Side-chain swaps in a nanobody against RelE

The target was the mRNA interferase RelE from Chlamydiota: MTKKYKIEFNKKCLKDLKKIPPVFRNQIQEKVGQLAGNPRLEGFKKLQGSKKIPLYRVRCGDYRIVYVVNDDVLLILILEIGHRSTIYRNF

The starting binder was this nanobody, numbered sequentially along its chain: QVQLQESGGGLVQAGGSLRLSCAASGSDIDLFQMGWYRQAPGKQRELVAVIVVTVTKYADSVKGRFTISRDNAKNTVYLQMDSLRPEDTAVYYCNAYAYGDDRVEYWGQGTQVTVSS

Every structure and outcome here came from computation, and no affinity was measured.

The first mutant was Tyr99→Ile, in CDR3, and the thing to know is that it left predicted binding about the same. The tyrosine had rested against the target's Leu55 and Phe91. Isoleucine leaned on target Leu79 instead, while binder Leu31 reached target Lys12. These contacts may have offset the loss of the ring, and the starting design remained the parent.

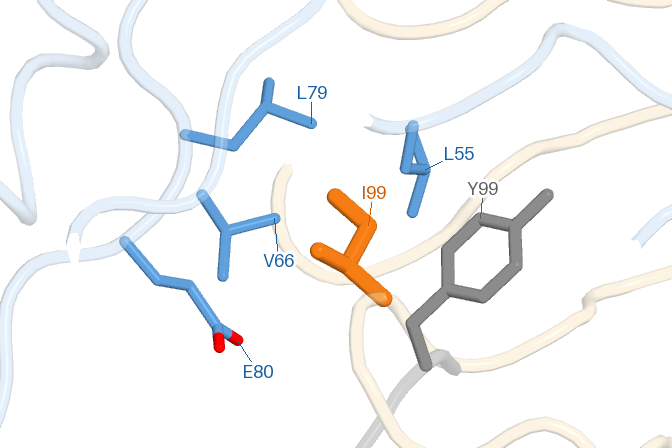
Tyr99→Ile near target Leu55, Val66, Leu79 and Glu80, with the old side chain gray, the new one orange and target residues blue. Dashes in these pictures mark polar contacts in a single prediction; some don't hold up in repeat predictions, and the text doesn't count them.

Next came Thr54→Val in CDR2, and the computed verdict was unfavorable. The threonine had only grazed the target's Leu77, and with valine no reliable pose emerged. The two side chains are nearly the same shape, so losing the polar hydroxyl may have mattered.

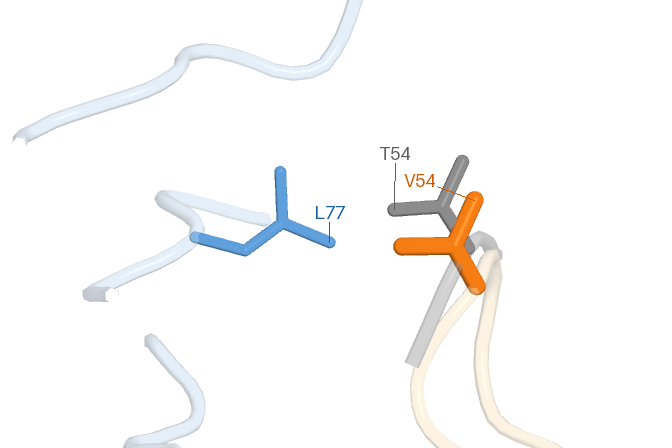
Thr54→Val beside target Leu77.

Arg103→Gly, in CDR3, made the binder far more potent in the prediction. Arginine had lain against the target's Gln48, which glycine scarcely reached. Elsewhere, binder Asp101 gained a salt bridge to target Lys45, Tyr99 met target Leu79, and Leu31 met target Asn90. The binder's Gln33, Tyr37 and Asn95 let go of target Lys52. Removing a bulky, positive side chain may have let the loop settle against this lysine-rich surface. This mutant became the parent.

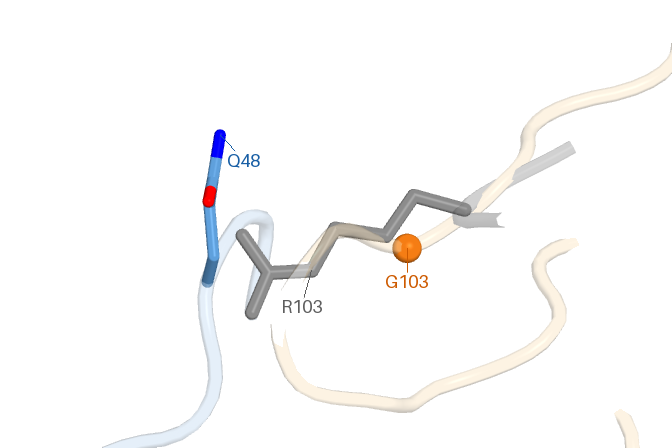
Arg103→Gly beside target Gln48.

As far as modelled binding went, Asp101→Tyr in CDR3 was highly detrimental. The aspartate had formed salt bridges with the target's Lys45 and Arg57, and the mutant found no convincing pose. A large neutral ring was presumably a poor substitute for a compact carboxylate facing positive charges.

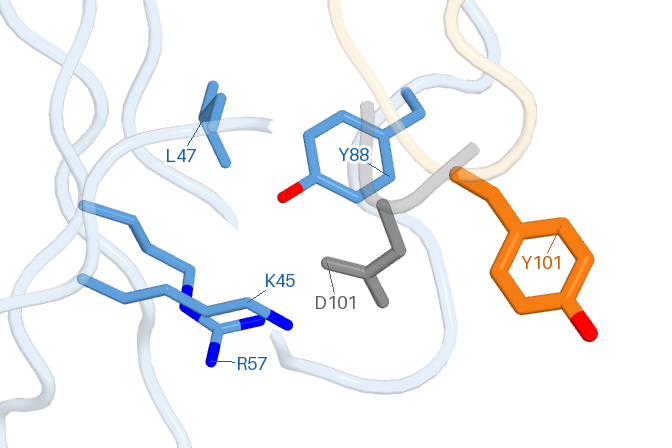
Asp101→Tyr laid onto the parent's pose, near target Lys45, Leu47, Arg57 and Tyr88.

Bearing Leu31→His in CDR1, the binder was predicted to bind less strongly. Histidine kept leucine's contacts with the target's Asn90 and Phe91, touched Lys12, and hydrogen-bonded to the Asn90 backbone. But binder Phe32 lost target Phe91, Val53 lost target Leu79, and Tyr99 lost target Leu47. The new polar bond apparently did not repay that hydrophobic packing.

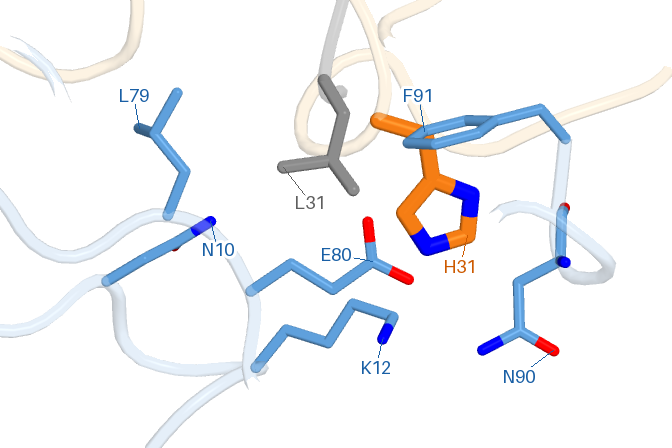
Leu31→His near target Lys12, Asn90 and Phe91.

What stood out about Gln33→Arg, also in CDR1, was that it sharply weakened the computed interaction. Glutamine had nestled against the target's Ile53 and hydrogen-bonded to its backbone, whereas arginine yielded no dependable pose. It is longer and positively charged, which probably suited neither that backbone bond nor the neighboring target lysines.

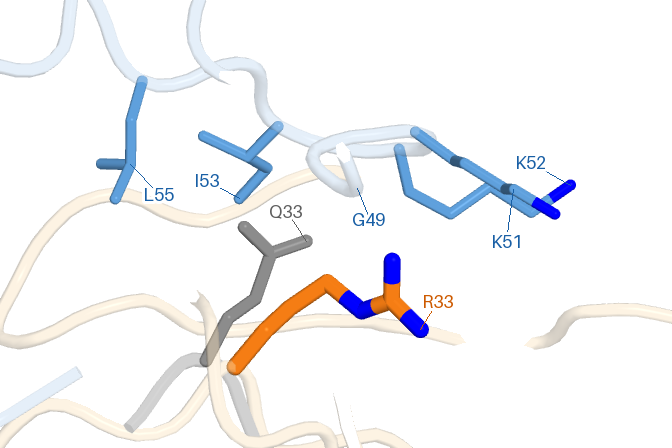
Gln33→Arg near target Lys51, Lys52 and Ile53.

For Tyr99→Phe, the prediction was strongly unfavorable. In this parent, the tyrosine sat among the target's Leu47, Leu55, Val66, Leu79, Tyr88 and Phe91, and hydrogen-bonded to Glu80. Phenylalanine lacks only the hydroxyl, yet it left the complex without a credible pose, suggesting that the bond anchored the ring. Isoleucine had been tolerated here, but in the starting design, where the tyrosine had no such bond to lose.

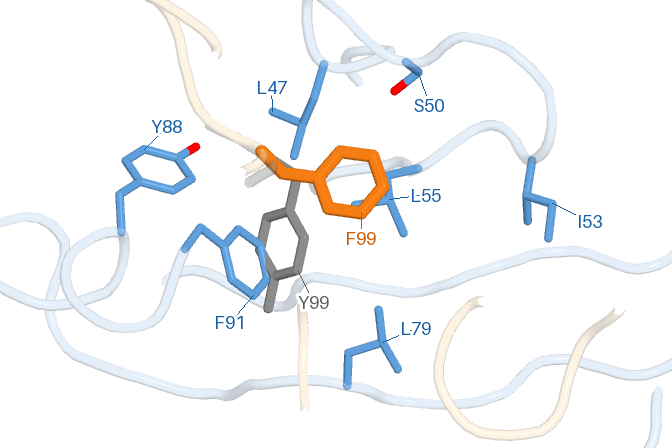
Tyr99→Phe near target Leu47, Leu55, Leu79, Tyr88 and Phe91.

Gly100→Ser, next door in CDR3, rendered the modelled binder far less potent. Glycine had just brushed the target's Leu47, Gln48 and Tyr88, and serine gave no trustworthy pose. Such light contacts explained little, but the loop may have needed glycine's small size or backbone freedom between Tyr99 and Asp101.

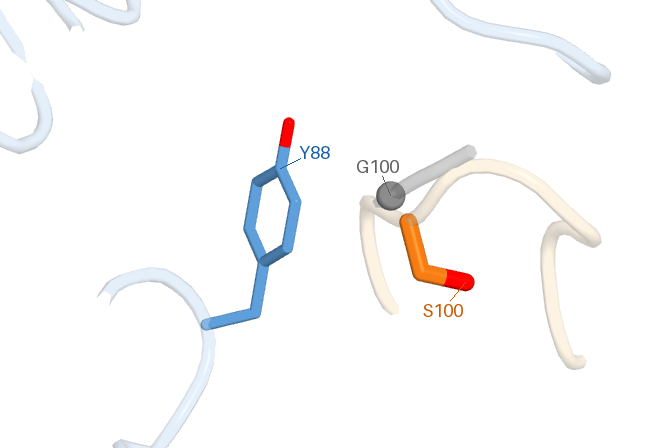
Gly100→Ser laid onto the parent's pose, beside target Tyr88.

For predicted binding, Lys57→Glu in CDR2 was very damaging. The lysine had lain along the target's Ile53 and hydrogen-bonded to the backbone of Lys52, and glutamate produced no settled pose. A carboxylate cannot donate a hydrogen bond to a backbone carbonyl, and the shorter chain probably offered Ile53 less surface.

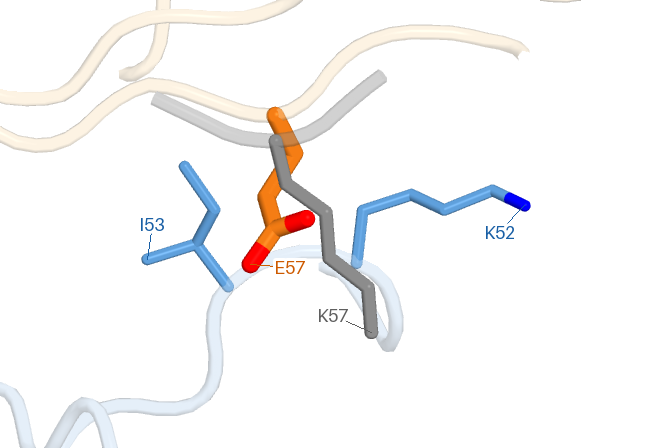
Lys57→Glu beside target Lys52 and Ile53.

With Thr54→Ile, the binder was expected to hold the target much less strongly. Isoleucine only skimmed the target's Leu77, as threonine had, and came into faint contact with Glu8. It added no firm packing, and a hydrocarbon was likely a poor neighbor for that charged glutamate.

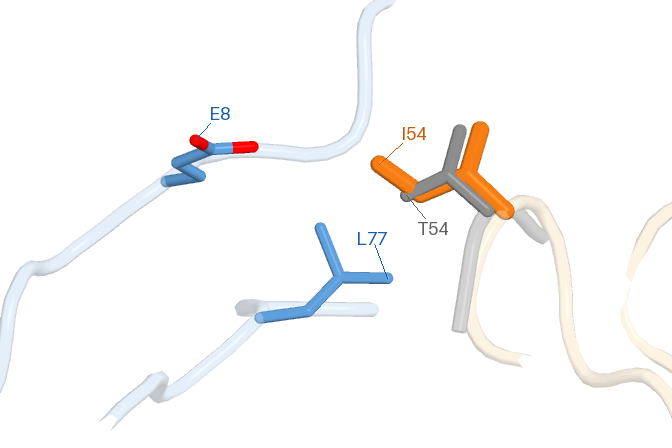
Thr54→Ile beside target Glu8 and Leu77.

The point about Thr54→Met was that it greatly weakened the modelled interaction. Threonine's light touch on the target's Leu77 gave way to a complex with no clear pose. Methionine is flexible and unbranched, so the trouble with valine and isoleucine may have been their nonpolar character more than their shape.

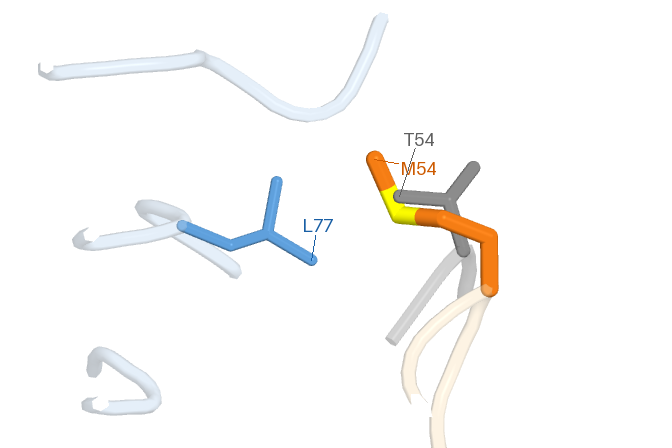
Thr54→Met beside target Leu77.

Then came Ile51→Trp in CDR2, computed to be deeply unfavorable. Isoleucine had hardly met the target's Ile53, and tryptophan gave no reliable pose. This position usually points into a nanobody's core, so the large ring may have disturbed the support for CDR2.

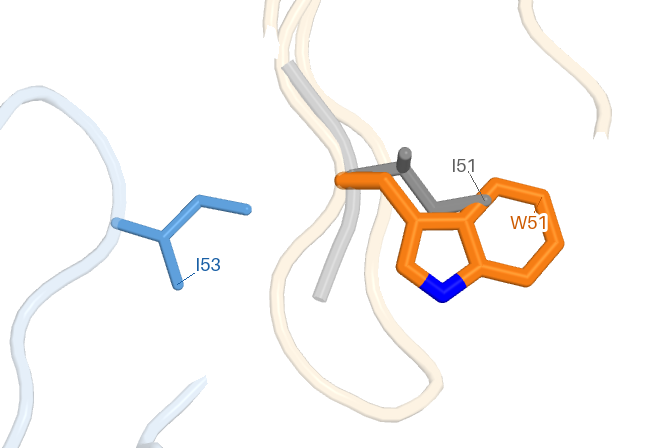
Ile51→Trp laid onto the parent's pose, beside target Ile53.

Gly100→Thr left the binder far less potent, by prediction. Glycine's glancing contacts with the target's Leu47, Gln48 and Tyr88 again gave way to an uncertain pose. Together with serine, this suggested that the loop could not accommodate even a small side chain here.

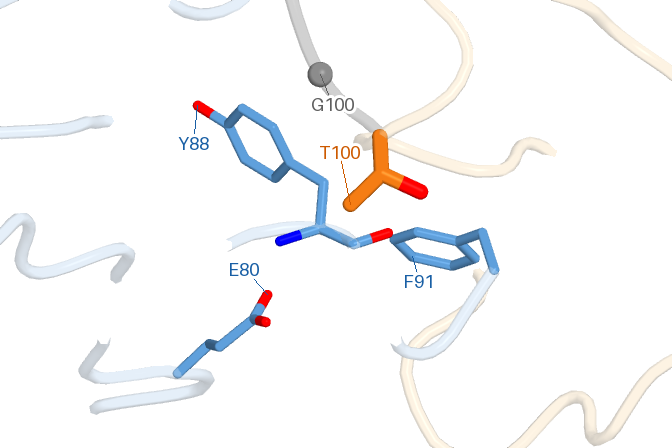
Gly100→Thr laid onto the parent's pose, near target Glu80, Tyr88 and Phe91.

As far as computed binding went, Thr54→His was beneficial. Where threonine had only grazed the target's Leu77, histidine packed against it and hydrogen-bonded to Glu8. Binder Gln33 regained target Lys52, although Val53 lost target Leu79 and Lys57 lost its backbone bond. The imidazole seemed to serve both neighbors, offering a flat face to the leucine and a donor to the glutamate, which none of the nonpolar swaps could do. This mutant became the parent, carrying Gly103 and His54.

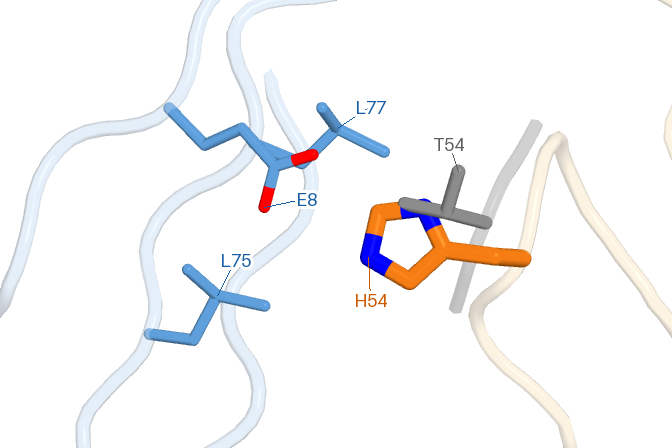
Thr54→His near target Glu8, Leu75 and Leu77.

Carrying Asp101→Gly, the binder was predicted to bind far more weakly. The salt bridges to the target's Lys45 and Arg57 vanished, and glycine made no lasting contact. Binder Tyr97 also shifted its packing from target Gln48 to Gly49. Since a large neutral residue and a tiny one had both fared badly, the negative charge was probably what counted.

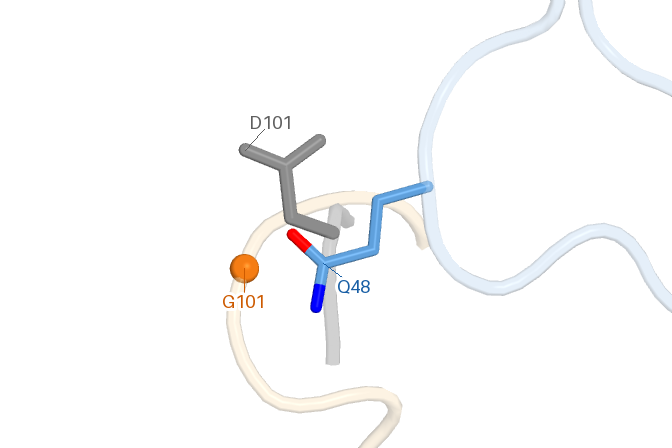
Asp101→Gly near target Gln48, with the parent laid onto the new pose.

The thing to know about Ala98→Ser, in CDR3, is that it weakened the predicted interaction. Serine still touched the target's Phe91, as alanine had, but binder Asp101 lost its salt bridges and Gln33 lost target Lys52. The binder's Leu47 and Lys57 picked up that lysine, and Tyr97 reached target Gly49. The added hydroxyl may have nudged the loop enough to displace Asp101.

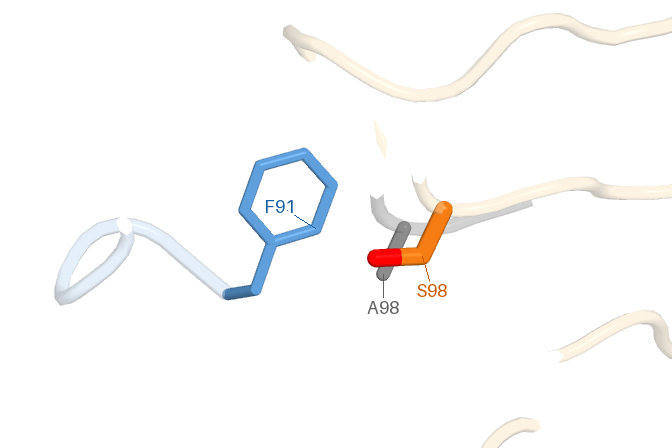
Ala98→Ser beside target Phe91.

For Glu105→Ile in CDR3, the modelled effect was severely unfavorable. The glutamate had made a salt bridge with the target's Lys52, and isoleucine gave no convincing pose. The lysine was presumably left without its countercharge.

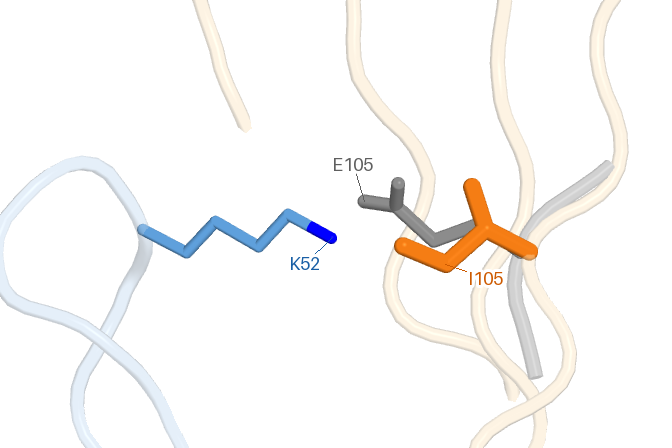
Glu105→Ile laid onto the parent's pose, beside target Lys52.

Leu31→Ser rendered the binder less potent in the computation. Serine kept the target's Phe91 and hydrogen-bonded to Asn10, but gave up leucine's contact with Asn90. Binder Leu47 reached target Lys52 and Tyr97 reached target Gly49, while Gln33 lost Lys52 and Glu105 lost its salt bridge. As with histidine, a polar replacement seemed to win a local hydrogen bond while unsettling contacts elsewhere.

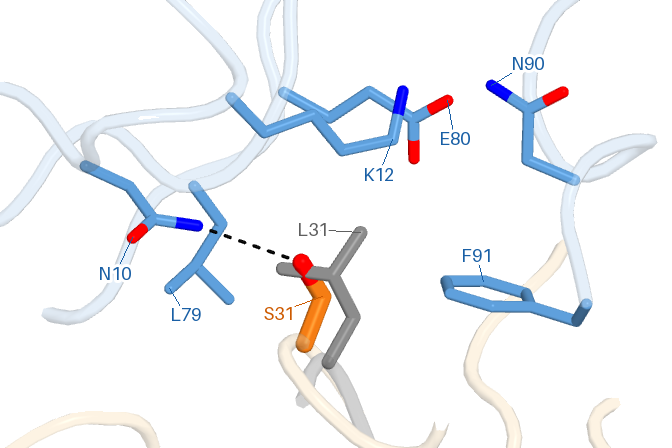
Leu31→Ser near target Asn10, Asn90 and Phe91.

The best design therefore carried Arg103→Gly and Thr54→His. Its predicted binding was far better than that of the starting design, and its modelled interface was moderately confident.

Its sequence was: QVQLQESGGGLVQAGGSLRLSCAASGSDIDLFQMGWYRQAPGKQRELVAVIVVHVTKYADSVKGRFTISRDNAKNTVYLQMDSLRPEDTAVYYCNAYAYGDDGVEYWGQGTQVTVSS

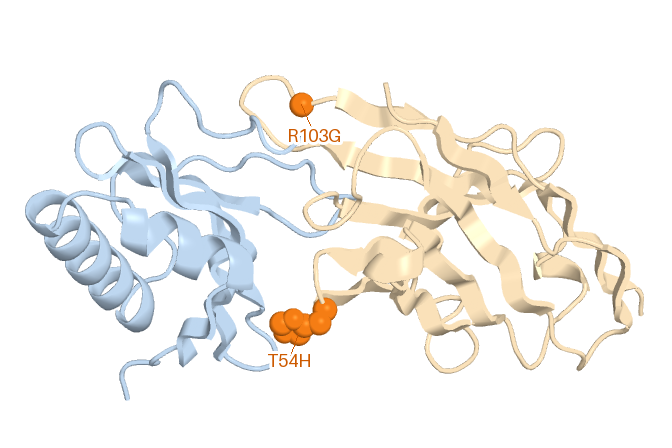
The whole final complex, with the target pale blue, the binder pale orange and the changed residues, His54 and Gly103, as orange spheres.

So what did this target want from a binder? In CDR3, the predictions favored Tyr99, with its ring in the target's hydrophobic patch and its hydroxyl on Glu80. They favored acidic side chains at binder position 101, facing target Lys45 and Arg57, and at 105, facing target Lys52. Around these they preferred small residues: alanine at 98 and glycine at 100 and 103.

In CDR1, they favored a nonpolar Leu31 against target Phe91, and Gln33 bonding to the backbone of target Ile53. In CDR2, they favored Lys57 along that same isoleucine, and His54, a polar ring that reached both Glu8 and Leu77 of the target. The binder's valines at 50, 52, 53 and 55 supplied further hydrophobic packing, though they were never varied.

The predictions argued against nonpolar swaps at binder position 54, extra bulk at 51 or 100, arginine at 33, glutamate at 57, and removing the CDR3 charges that paired with the target. A new hydrogen bond was no advantage in these models when it came at the cost of established packing or salt bridges.